Designing a minibinder against an HD-GYP domain protein

The binder covers a mostly helical surface of an HD-GYP domain-containing protein from Pseudomonadota, where a patch of phenylalanine, isoleucine and leucine side chains is bordered by lysines and other polar residues. All structures and outcomes here are computed, and experiments might show something different.

Target sequence: IEQLVDNPHFVASLKASDISQRVMHLPPAQAHQPLDEAYLDCIVTAFGKIVDAKSPYTAGHSERVAVYTDLIARQLAISETDRSWLRRAALLHDIGKLGVSNAILDKPGKLDDMEWKAVQAHATFTEQILQKLSPFKTLALMAGAHHEKLDGTGYPRGVNGDEISVMTRIITTADIFDALSAERPYRSAMPIDKALLIMQENLHTAIDPDCFAALQSALAQLPAEYTQSLS

Starting design, a three-helix minibinder of 79 residues: SRRRRDEVDAIFAAIQAQLLAVVKELEEQGEFDMLEELLDELEFILDIVEKYGDDTEETRALKRVLREVIREIRRRLRR

Structure prediction before any mutation:
């Protein structure tokens, strides 16, 4: 497994579209679901679909981040109970983008300072939205902090590594990977090897090294047997 | 385009049905405190979307869904 992850030829052979397709065919992440939580997952799924439907370039983003989050968490031996809450937090991490204009989110080129502040507000809106429903209060903290950086230069609060939970760090790693590897309105999808190199250059500032290593291991283990051509 | 609009309508129709099923289930279980919390959540989301959202097909569809689900929760809370 480590040998595959460290093989530059293997990593360079991965394509963003292949990763997305292989991820969509993985079996369901959850093994057990208490009946008294079924309505929560219905709400989470509905809200995730709302967020992803907002822009043509965000289709599937929340679902992919939730799957990457679960894959990383499995490598880190996070319990099934905690992984269930992680998936929910990852599905909803961008719900606050409902308060940000698509003209800004989909803008080609660089954002000015005011546009950038508007984008940053989505993290605050995410926390505020999730805090309204009592069962989601724990999720609000995990999801709202996903843009905080280990060196304290992130947003919305500017907390540092000691204040950022491992659960949030997993979501951050998954979100950055999807942001680099998925096609964007202002940037074509980059090759996976370049995306991973950029992430490696951000270890200890934005990205937890253990989460990054777990992501690499998970990508090497993706089952090819579930990939289907739809031509 | 017309195909794009039909796809948006189908997505949001499915979302609406899913949220209404949650509302019905919570009512049948007697979870009225949770229904009030969900109402507050949806009203807050609608306020955000009305204040900061675009005038797109997706945003208009979202507002329609939110308004319908909010209206249904209010009806059920009045009994």
């Amino acid at each position: 497994i480590e040998q595959l992850v460290d093989n530059p030829h293997f990593v360079a052979s991965l394509k963003a579209s292949d990763i997305s397709q292989r991820v969509m065919h993985l079996p369901p992440a959850q093994a057990h679901q208490p009946l008294d939580e079924a309505y929560l997952d219905c709400i989470v799924t509905a809200f995730g679909k709302i967020v992803d439907a907002k822009s043509p370039y965000t289709a599937g983003h929340s679902e992919r981040v939730a799957v990457y989050t679960d894959l990383i968490a499995r490598q880190l031996a996070i319990s099934e109970t905690d992984r269930s809450w992680l998936r929910r937090a990852a599905l909803l991490h961008d719900i606050g983008k409902l308060g940000v204009s698509n003209a800004i989110l989909d803008k080609p080129g660089k954002l000015d300072d005011m546009e950038w502040k508007a984008v940053q507000a989505h993290a605050t809106f995410t926390e505020q939205i999730l805090q309204k429903l009592s069962p989601f209060k724990t999720l609000a903290l995990m999801a709202g902090a996903h843009h905080e950086k280990l060196d304290g230069t992130g947003y919305p609060r500017g907390v540092n590594g000691d204040e950022i939970s491992v659960m949030t760090r997993i979501i951050t790693t998954a979100d950055i990977f999807d942001a680099l590897s998925a096609e964007r309105p202002y940037r074509s999808a980059m090759p996976i090897d370049k995306a991973l190199l950029i992430m490696q250059e951000n270890l200890h500032t934005a990205i937890d090294p253990d989460c990054f290593a777990a992501l690499q291991s998970a990508l090497a283990q993706l089952p090819a047997e579930y990939t289907q051509s739809l031509s | 385009s017309r195909r794009r609009r039909d796809e948006v309508d189908a997505i949001f129709a499915a979302i609406q049905a899913q949220l209404l099923a949650v509302v019905k289930e919570l009512e049948e279980q007697g979870e009225f405190d949770m229904l009030e919390e969900l109402l507050d959540e949806l009203e807050f989301i609608l306020d955000i979307v009305e204040k900061y959202g675009d005038d797109t097909e997706e945003t208009r569809a979202l507002k329609r869904v939110l308004r319908e689900v909010i209206r249904e929760i209010r009806r059920r809370l009045r009994r």

The binder's first helix runs along the target from Tyr39 to Ala53. Its second crosses target Phe47 and the stretch from Phe125 to Pro135, and its third reaches target Ile50 and Leu98. Each candidate is made from the current lead, initially the starting design, and compared with it. All mutations are in the binder.

The first candidate is Arg4Ile/Phe12Leu/Glu37Val/Tyr52Gln. Arg4 has no steady partner, Phe12 rests on target Ala53, Glu37 hydrogen-bonds to target Ser134, and Tyr52 covers target Gly99 and Phe125. Predicted binding is greatly reduced, and no reliable bound arrangement emerges. Losing two aromatic rings and the bonds to Ser134 may all contribute.

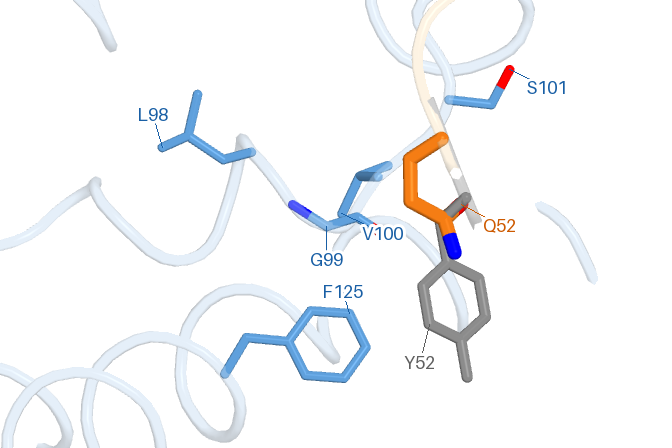
Tyr52Gln near target Gly99 and Phe125, with the old side chain gray, the new one orange and target residues blue. Dashes in these pictures mark polar contacts in a single prediction; the description keeps to bonds found in a majority of the models.

Gln18Arg/Met34Phe/Tyr52Gln/Asp54Ala changes Tyr52 alongside Gln18, which bonds to the backbone of target Cys42, Met34, which touches target Tyr39, Leu133 and Pro135, and the loop residue Asp54, which bonds to target Ser101 and Asn102. The calculation strongly disfavors it and cannot place the binder with confidence. Removing hydrogen bonds at separate parts of the rim is a plausible cause.

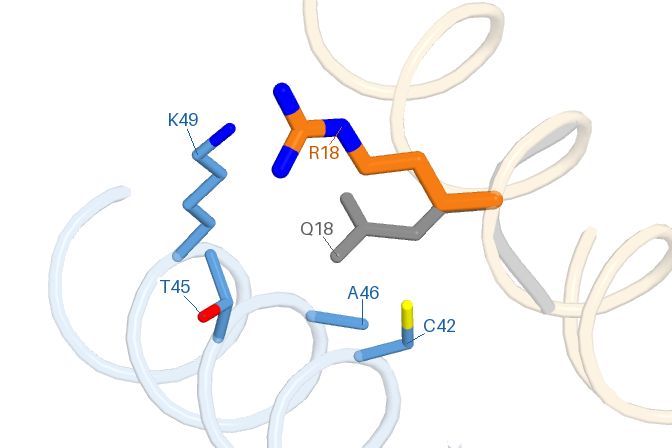
Gln18Arg, overlaid on the lead's pose, with target Cys42, Thr45, Ala46 and Lys49.

Phe12Leu/Leu26Ser/Met34Glu/Tyr52Leu revisits three of those positions and adds Leu26, which lies against target Tyr39. It is a far poorer predicted binder, with no dependable pose. Serine and glutamate probably suit the nonpolar surface around Tyr39 badly, though the lost rings could matter too.

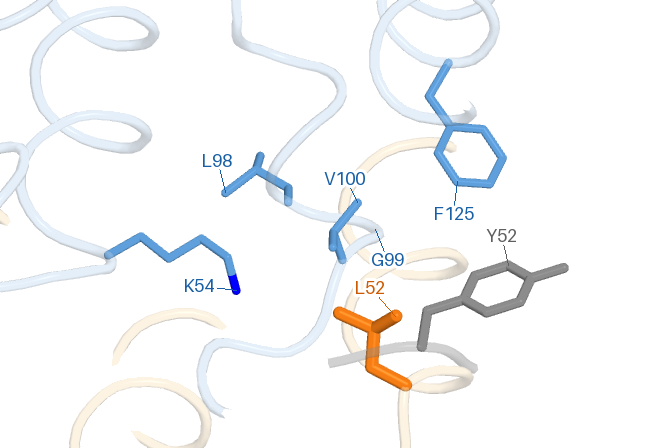
Tyr52Leu, overlaid on the lead's pose, with target Leu98, Gly99 and Phe125.

Phe44Met replaces a second-helix ring that lies across target Gln128, Ile129 and Lys132. This alone is predicted to weaken binding greatly, leaving the binder's position uncertain. Since methionine is also hydrophobic, the site seems to need the breadth and rigidity of a ring.

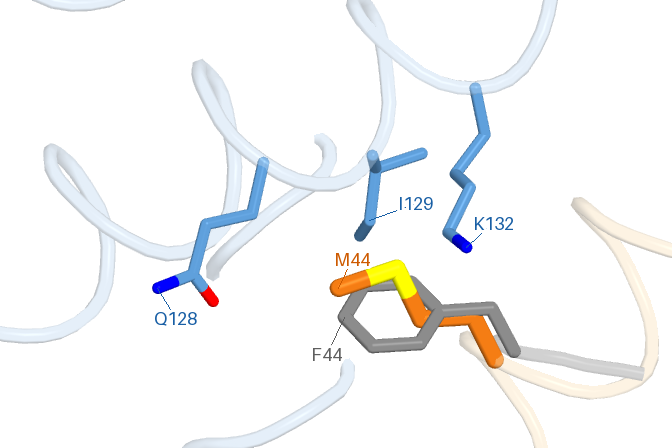
Phe44Met with target Gln128, Ile129 and Lys132.

Glu25Gly/Gln29Asp/Phe44Tyr/Ile48Leu alters that ring, two first-helix residues without steady contacts, and Ile48, which touches target Phe125 and Ile129. Predicted binding is improved, and this becomes the current lead. The Gly25 backbone and Asp29 both hydrogen-bond to target Tyr39. Tyr44 keeps the ring's packing and adds a bond to target Gln128, while Leu48 retains its predecessor's partners. Elsewhere, binder Gln18 gains a bond to target Thr45, while Met34 leaves target Tyr39 and Leu62 leaves target Leu98. The added hydrogen bonds likely help, but no single mutation can be credited.

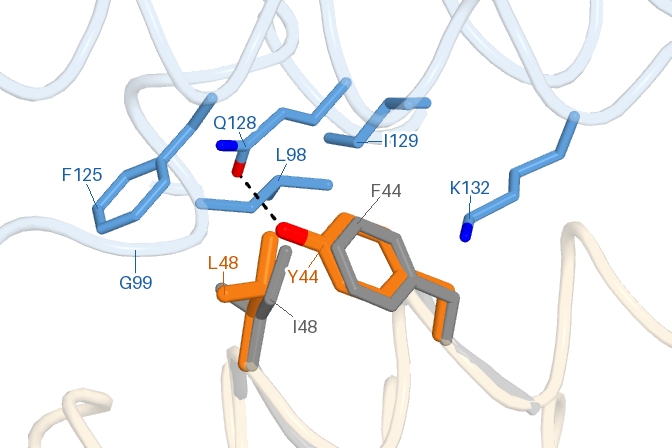
Phe44Tyr/Ile48Leu with target Phe125, Gln128, Ile129 and Lys132.

Leu38Glu/Leu42Val/Tyr44Asp/Ile45His changes Tyr44 and its neighbors on the second helix: Leu38 meets target Ile43, Leu42 target Phe47, and Ile45 target Phe47 and Ile129. Predicted affinity is much lower, and the complex has no reliable geometry. Placing charged and polar groups against the hydrophobic patch is probably costly.

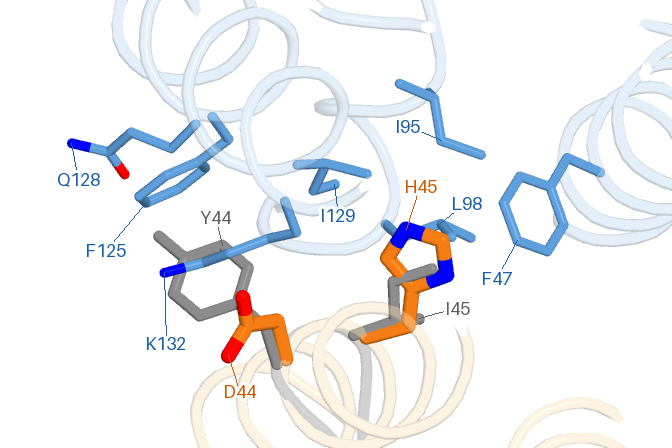
Tyr44Asp/Ile45His, overlaid on the lead's pose, with target Phe47, Gln128 and Ile129.

Glu58Asp shortens a third-helix side chain that lies against target Lys54. Predicted binding is sharply reduced. Asp58 only grazes target Ala53, and binder Gln18 loses its bond to target Thr45. The charge is the same, so reach may be what matters, although these small contact changes hardly explain so large an effect.

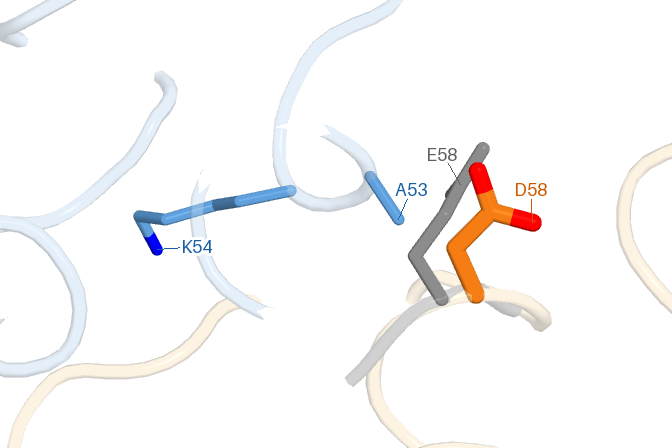
Glu58Asp with target Ala53 and Lys54.

Next comes Gln18Ser/Asp29Glu/Glu41Tyr/Ile45Leu. In the lead, Gln18 bonds to target Cys42, Thr45 and Lys49, and Asp29 to target Tyr39. Glu41 and Ile45 share target Phe47 and Ile129, with Glu41 also touching target Lys132. The candidate is strongly disfavored by the calculation. Tyr41 extends to target Leu133 and Phe136, and Leu45 keeps the same partners, but Ser18 loses the hydrogen bonds and Glu29 switches to target Gln33. New first-helix contacts with target Ile19 and Ser20 suggest a rearranged complex, perhaps because the polar anchors are gone.

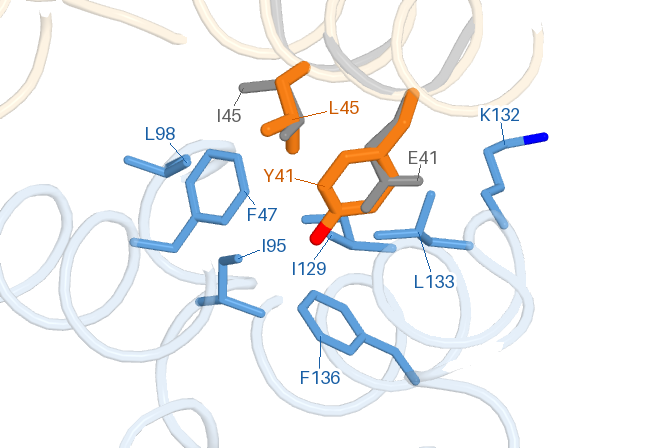
Glu41Tyr/Ile45Leu, with the old binder overlaid on the new pose, near target Phe47, Ile129, Leu133 and Phe136.

Leu26Met/Leu38His/Ile45Tyr/Glu58Lys replaces residues that contact target Tyr39, Ile43, the Phe47 and Ile129 pair, and Lys54, respectively. It is predicted to weaken binding severely, and no trustworthy pose results. Tyrosine may crowd the central patch, and the new lysine may repel target Lys54.

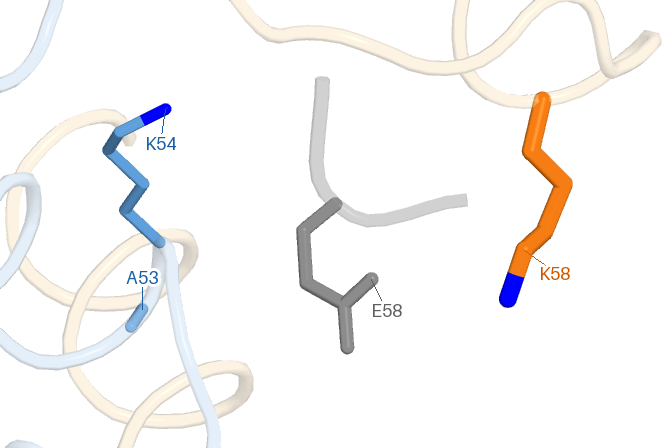
Glu58Lys, overlaid on the lead's pose, with target Ala53 and Lys54.

Glu41Lys reverses the charge beside target Phe47, Ile129 and Lys132. Predicted affinity is far lower. Lys41 trades those partners for target Leu133 and Phe136, while binder Glu37 loses a bond to target Ser134 and Gln18 its bond to target Thr45. A positive charge likely fits poorly in a hydrophobic site edged by a lysine.

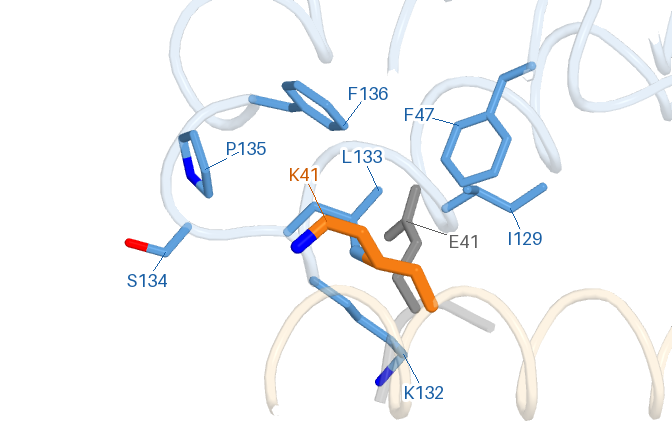
Glu41Lys with target Phe47, Lys132, Leu133 and Phe136.

Glu41Phe puts an aromatic ring in place of the same glutamate. It is a better predicted binder and becomes the current lead. Phe41 keeps target Phe47, Ile129 and Lys132 while adding Leu133 and Phe136. Binder Leu19 and Leu66 now reach target Phe47, and Val49 reaches target Leu98, though binder Glu37 loses some packing. The ring probably fills this hollow without burying a charge. Tyrosine reaches the same partners in the earlier candidate, whose poor predicted binding may therefore stem from its other mutations or from the hydroxyl.

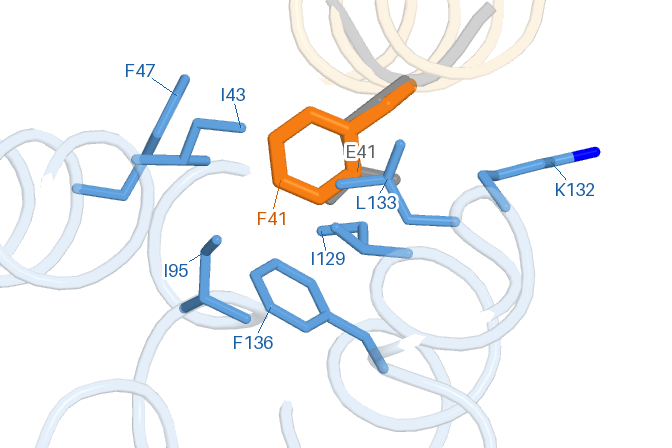
Glu41Phe with target Phe47, Ile129, Lys132, Leu133 and Phe136.

Arg4Tyr changes a residue near the start of the first helix with no lasting target contact. Predicted binding is essentially unchanged, and the lead stays. Tyr4 merely brushes target Pro56, apparently too peripheral to matter.

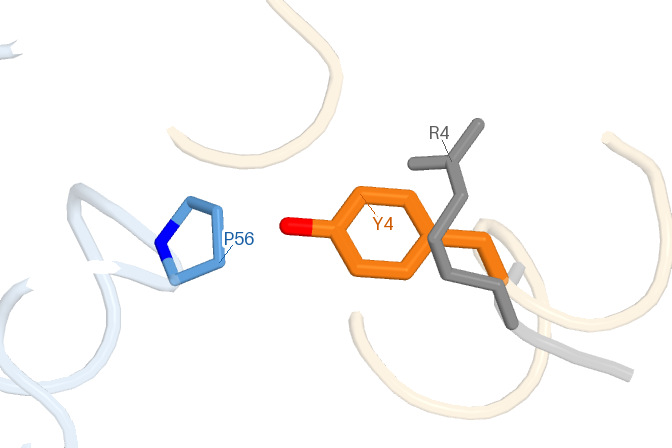
Arg4Tyr with target Pro56.

Leu42Ile moves the branch point of a side chain resting on target Phe47. Predicted affinity is about the same, so the mutation is not kept. Ile42 still meets Phe47, and binder Leu38 settles against target Ile43. Either isomer seems to fit.

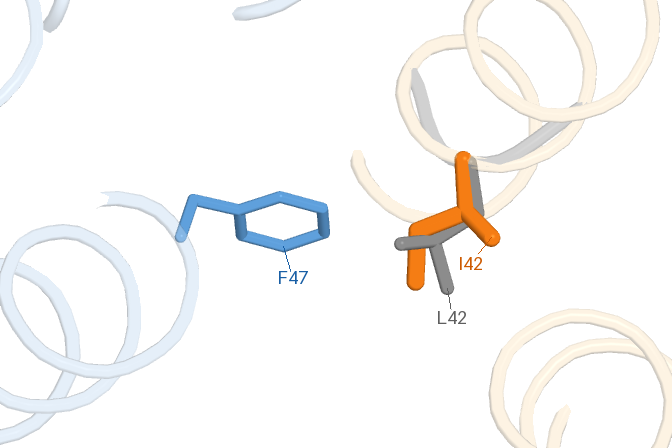
Leu42Ile beside target Phe47, with the old binder overlaid on the new pose.

Leu26Ala/Leu38Met/Leu48Ala/Asp54Trp involves Leu26 on target Tyr39, Leu38 loosely against target Ile43 and Leu133, Leu48 on target Phe125 and Ile129, and Asp54, bonded to target Ser101 and Asn102. Predicted binding is greatly reduced. Met38 contacts target Ile43, but both alanines scarcely reach the target, and Trp54 leans on target Asn102 without hydrogen bonds. Lost packing and lost polar contacts probably both count.

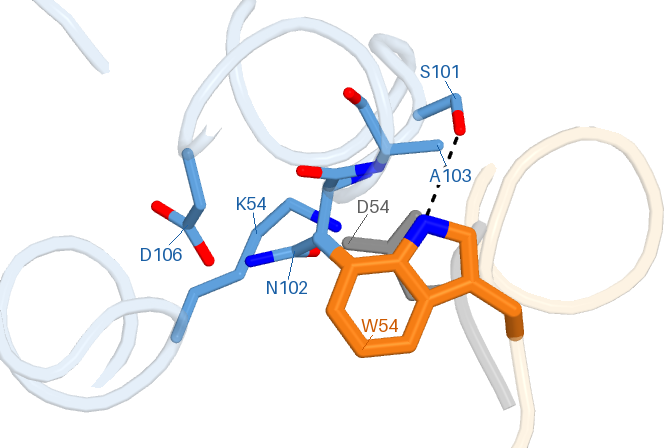
Asp54Trp with target Ser101, Asn102 and Ala103.

Leu26Met/Ile45Val/Tyr52Phe/Leu62Val touches all three helices. Leu26 meets target Tyr39, Ile45 target Phe47 and Ile129, Tyr52 target Gly99 and Phe125, and Leu62 target Ile50 and Leu98. The calculation shows no clear preference, and the lead stands. Met26 and Phe52 preserve their contacts, whereas Val45 loses target Phe47, Val62 loses target Leu98, and binder Asp54 loses its bond to target Ser101. Extra packing by binder Leu38 and Leu48 may compensate.

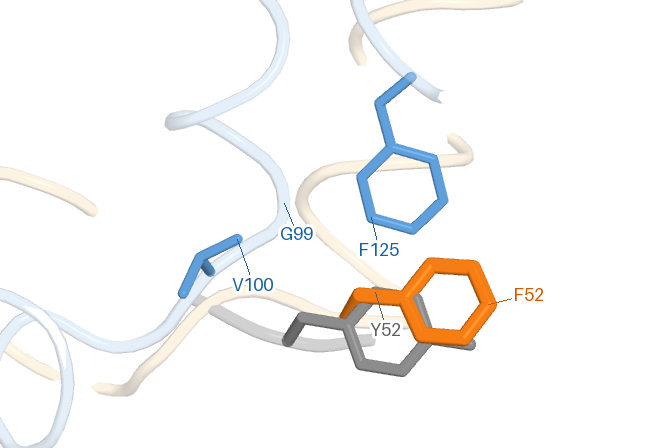
Tyr52Phe with target Gly99, Val100 and Phe125.

Leu19Ile/Leu38Met/Ile45Val/Leu62Phe changes Leu19, which rests on target Ala46 and Phe47, along with the loosely engaged Leu38 and the Ile45 and Leu62 just described. It is a poorer predicted binder. Phe62 gains target Phe47 and Met38 meets target Ile43, but binder Ile19, Val45 and Leu66 all lose Phe47. The added ring seemingly cannot replace the close fit of several side chains around that residue.

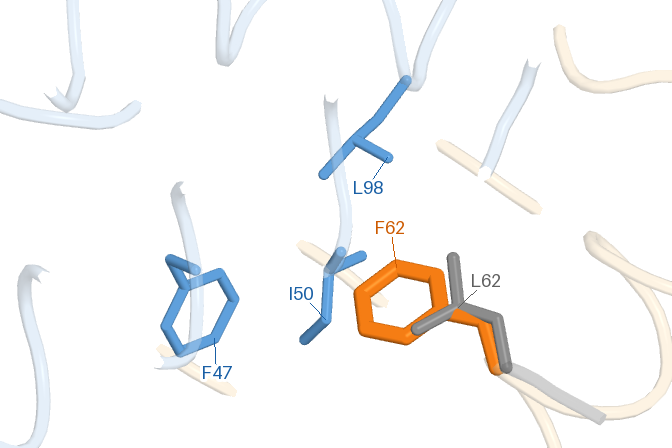
Leu62Phe with target Phe47, Ile50 and Leu98.

The best design overall carries Glu25Gly/Gln29Asp/Glu41Phe/Phe44Tyr/Ile48Leu. Its predicted binding is greatly improved over the start, and its interface is modelled with confidence.

Final sequence: SRRRRDEVDAIFAAIQAQLLAVVKGLEEDGEFDMLEELLDFLEYILDLVEKYGDDTEETRALKRVLREVIREIRRRLRR

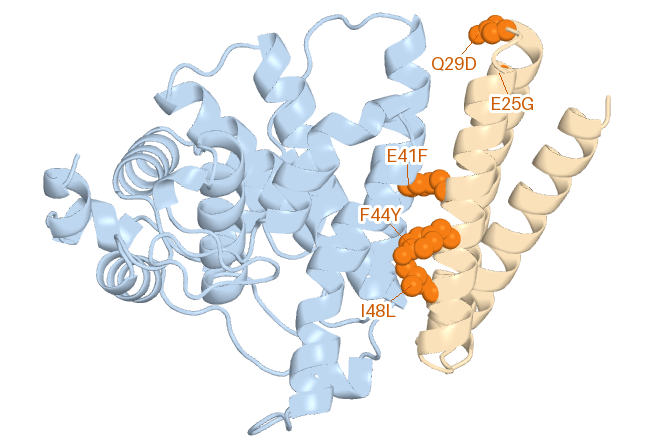
The final complex, with the target pale blue, the binder pale orange and side chains that differ from the start as orange spheres.

The predictions favor a binder that closely covers target Phe47 and Ile129 with hydrophobic side chains. The clearest evidence is for phenylalanine at binder position 41 and an aromatic ring at 44, where tyrosine can also bond to target Gln128. Aliphatic residues at binder positions 19, 42, 45, 48, 62 and 66 complete the cover, with some room for conservative swaps, and either tyrosine or phenylalanine appears to serve at 52.

At the rim, the predictions favor glutamate over aspartate at binder position 58, next to target Lys54. The best design also has hydrogen bonds from Gln18 to target Cys42 and Thr45, Gly25 and Asp29 to target Tyr39, Glu37 to target Ser134, and Asp54 to target Ser101 and Asn102, though these positions are tested only in combination. The calculations argue against lysine at 41 and methionine at 44 and, less specifically, against putting charges on the hydrophobic face or stripping several packing or hydrogen-bonding side chains at once.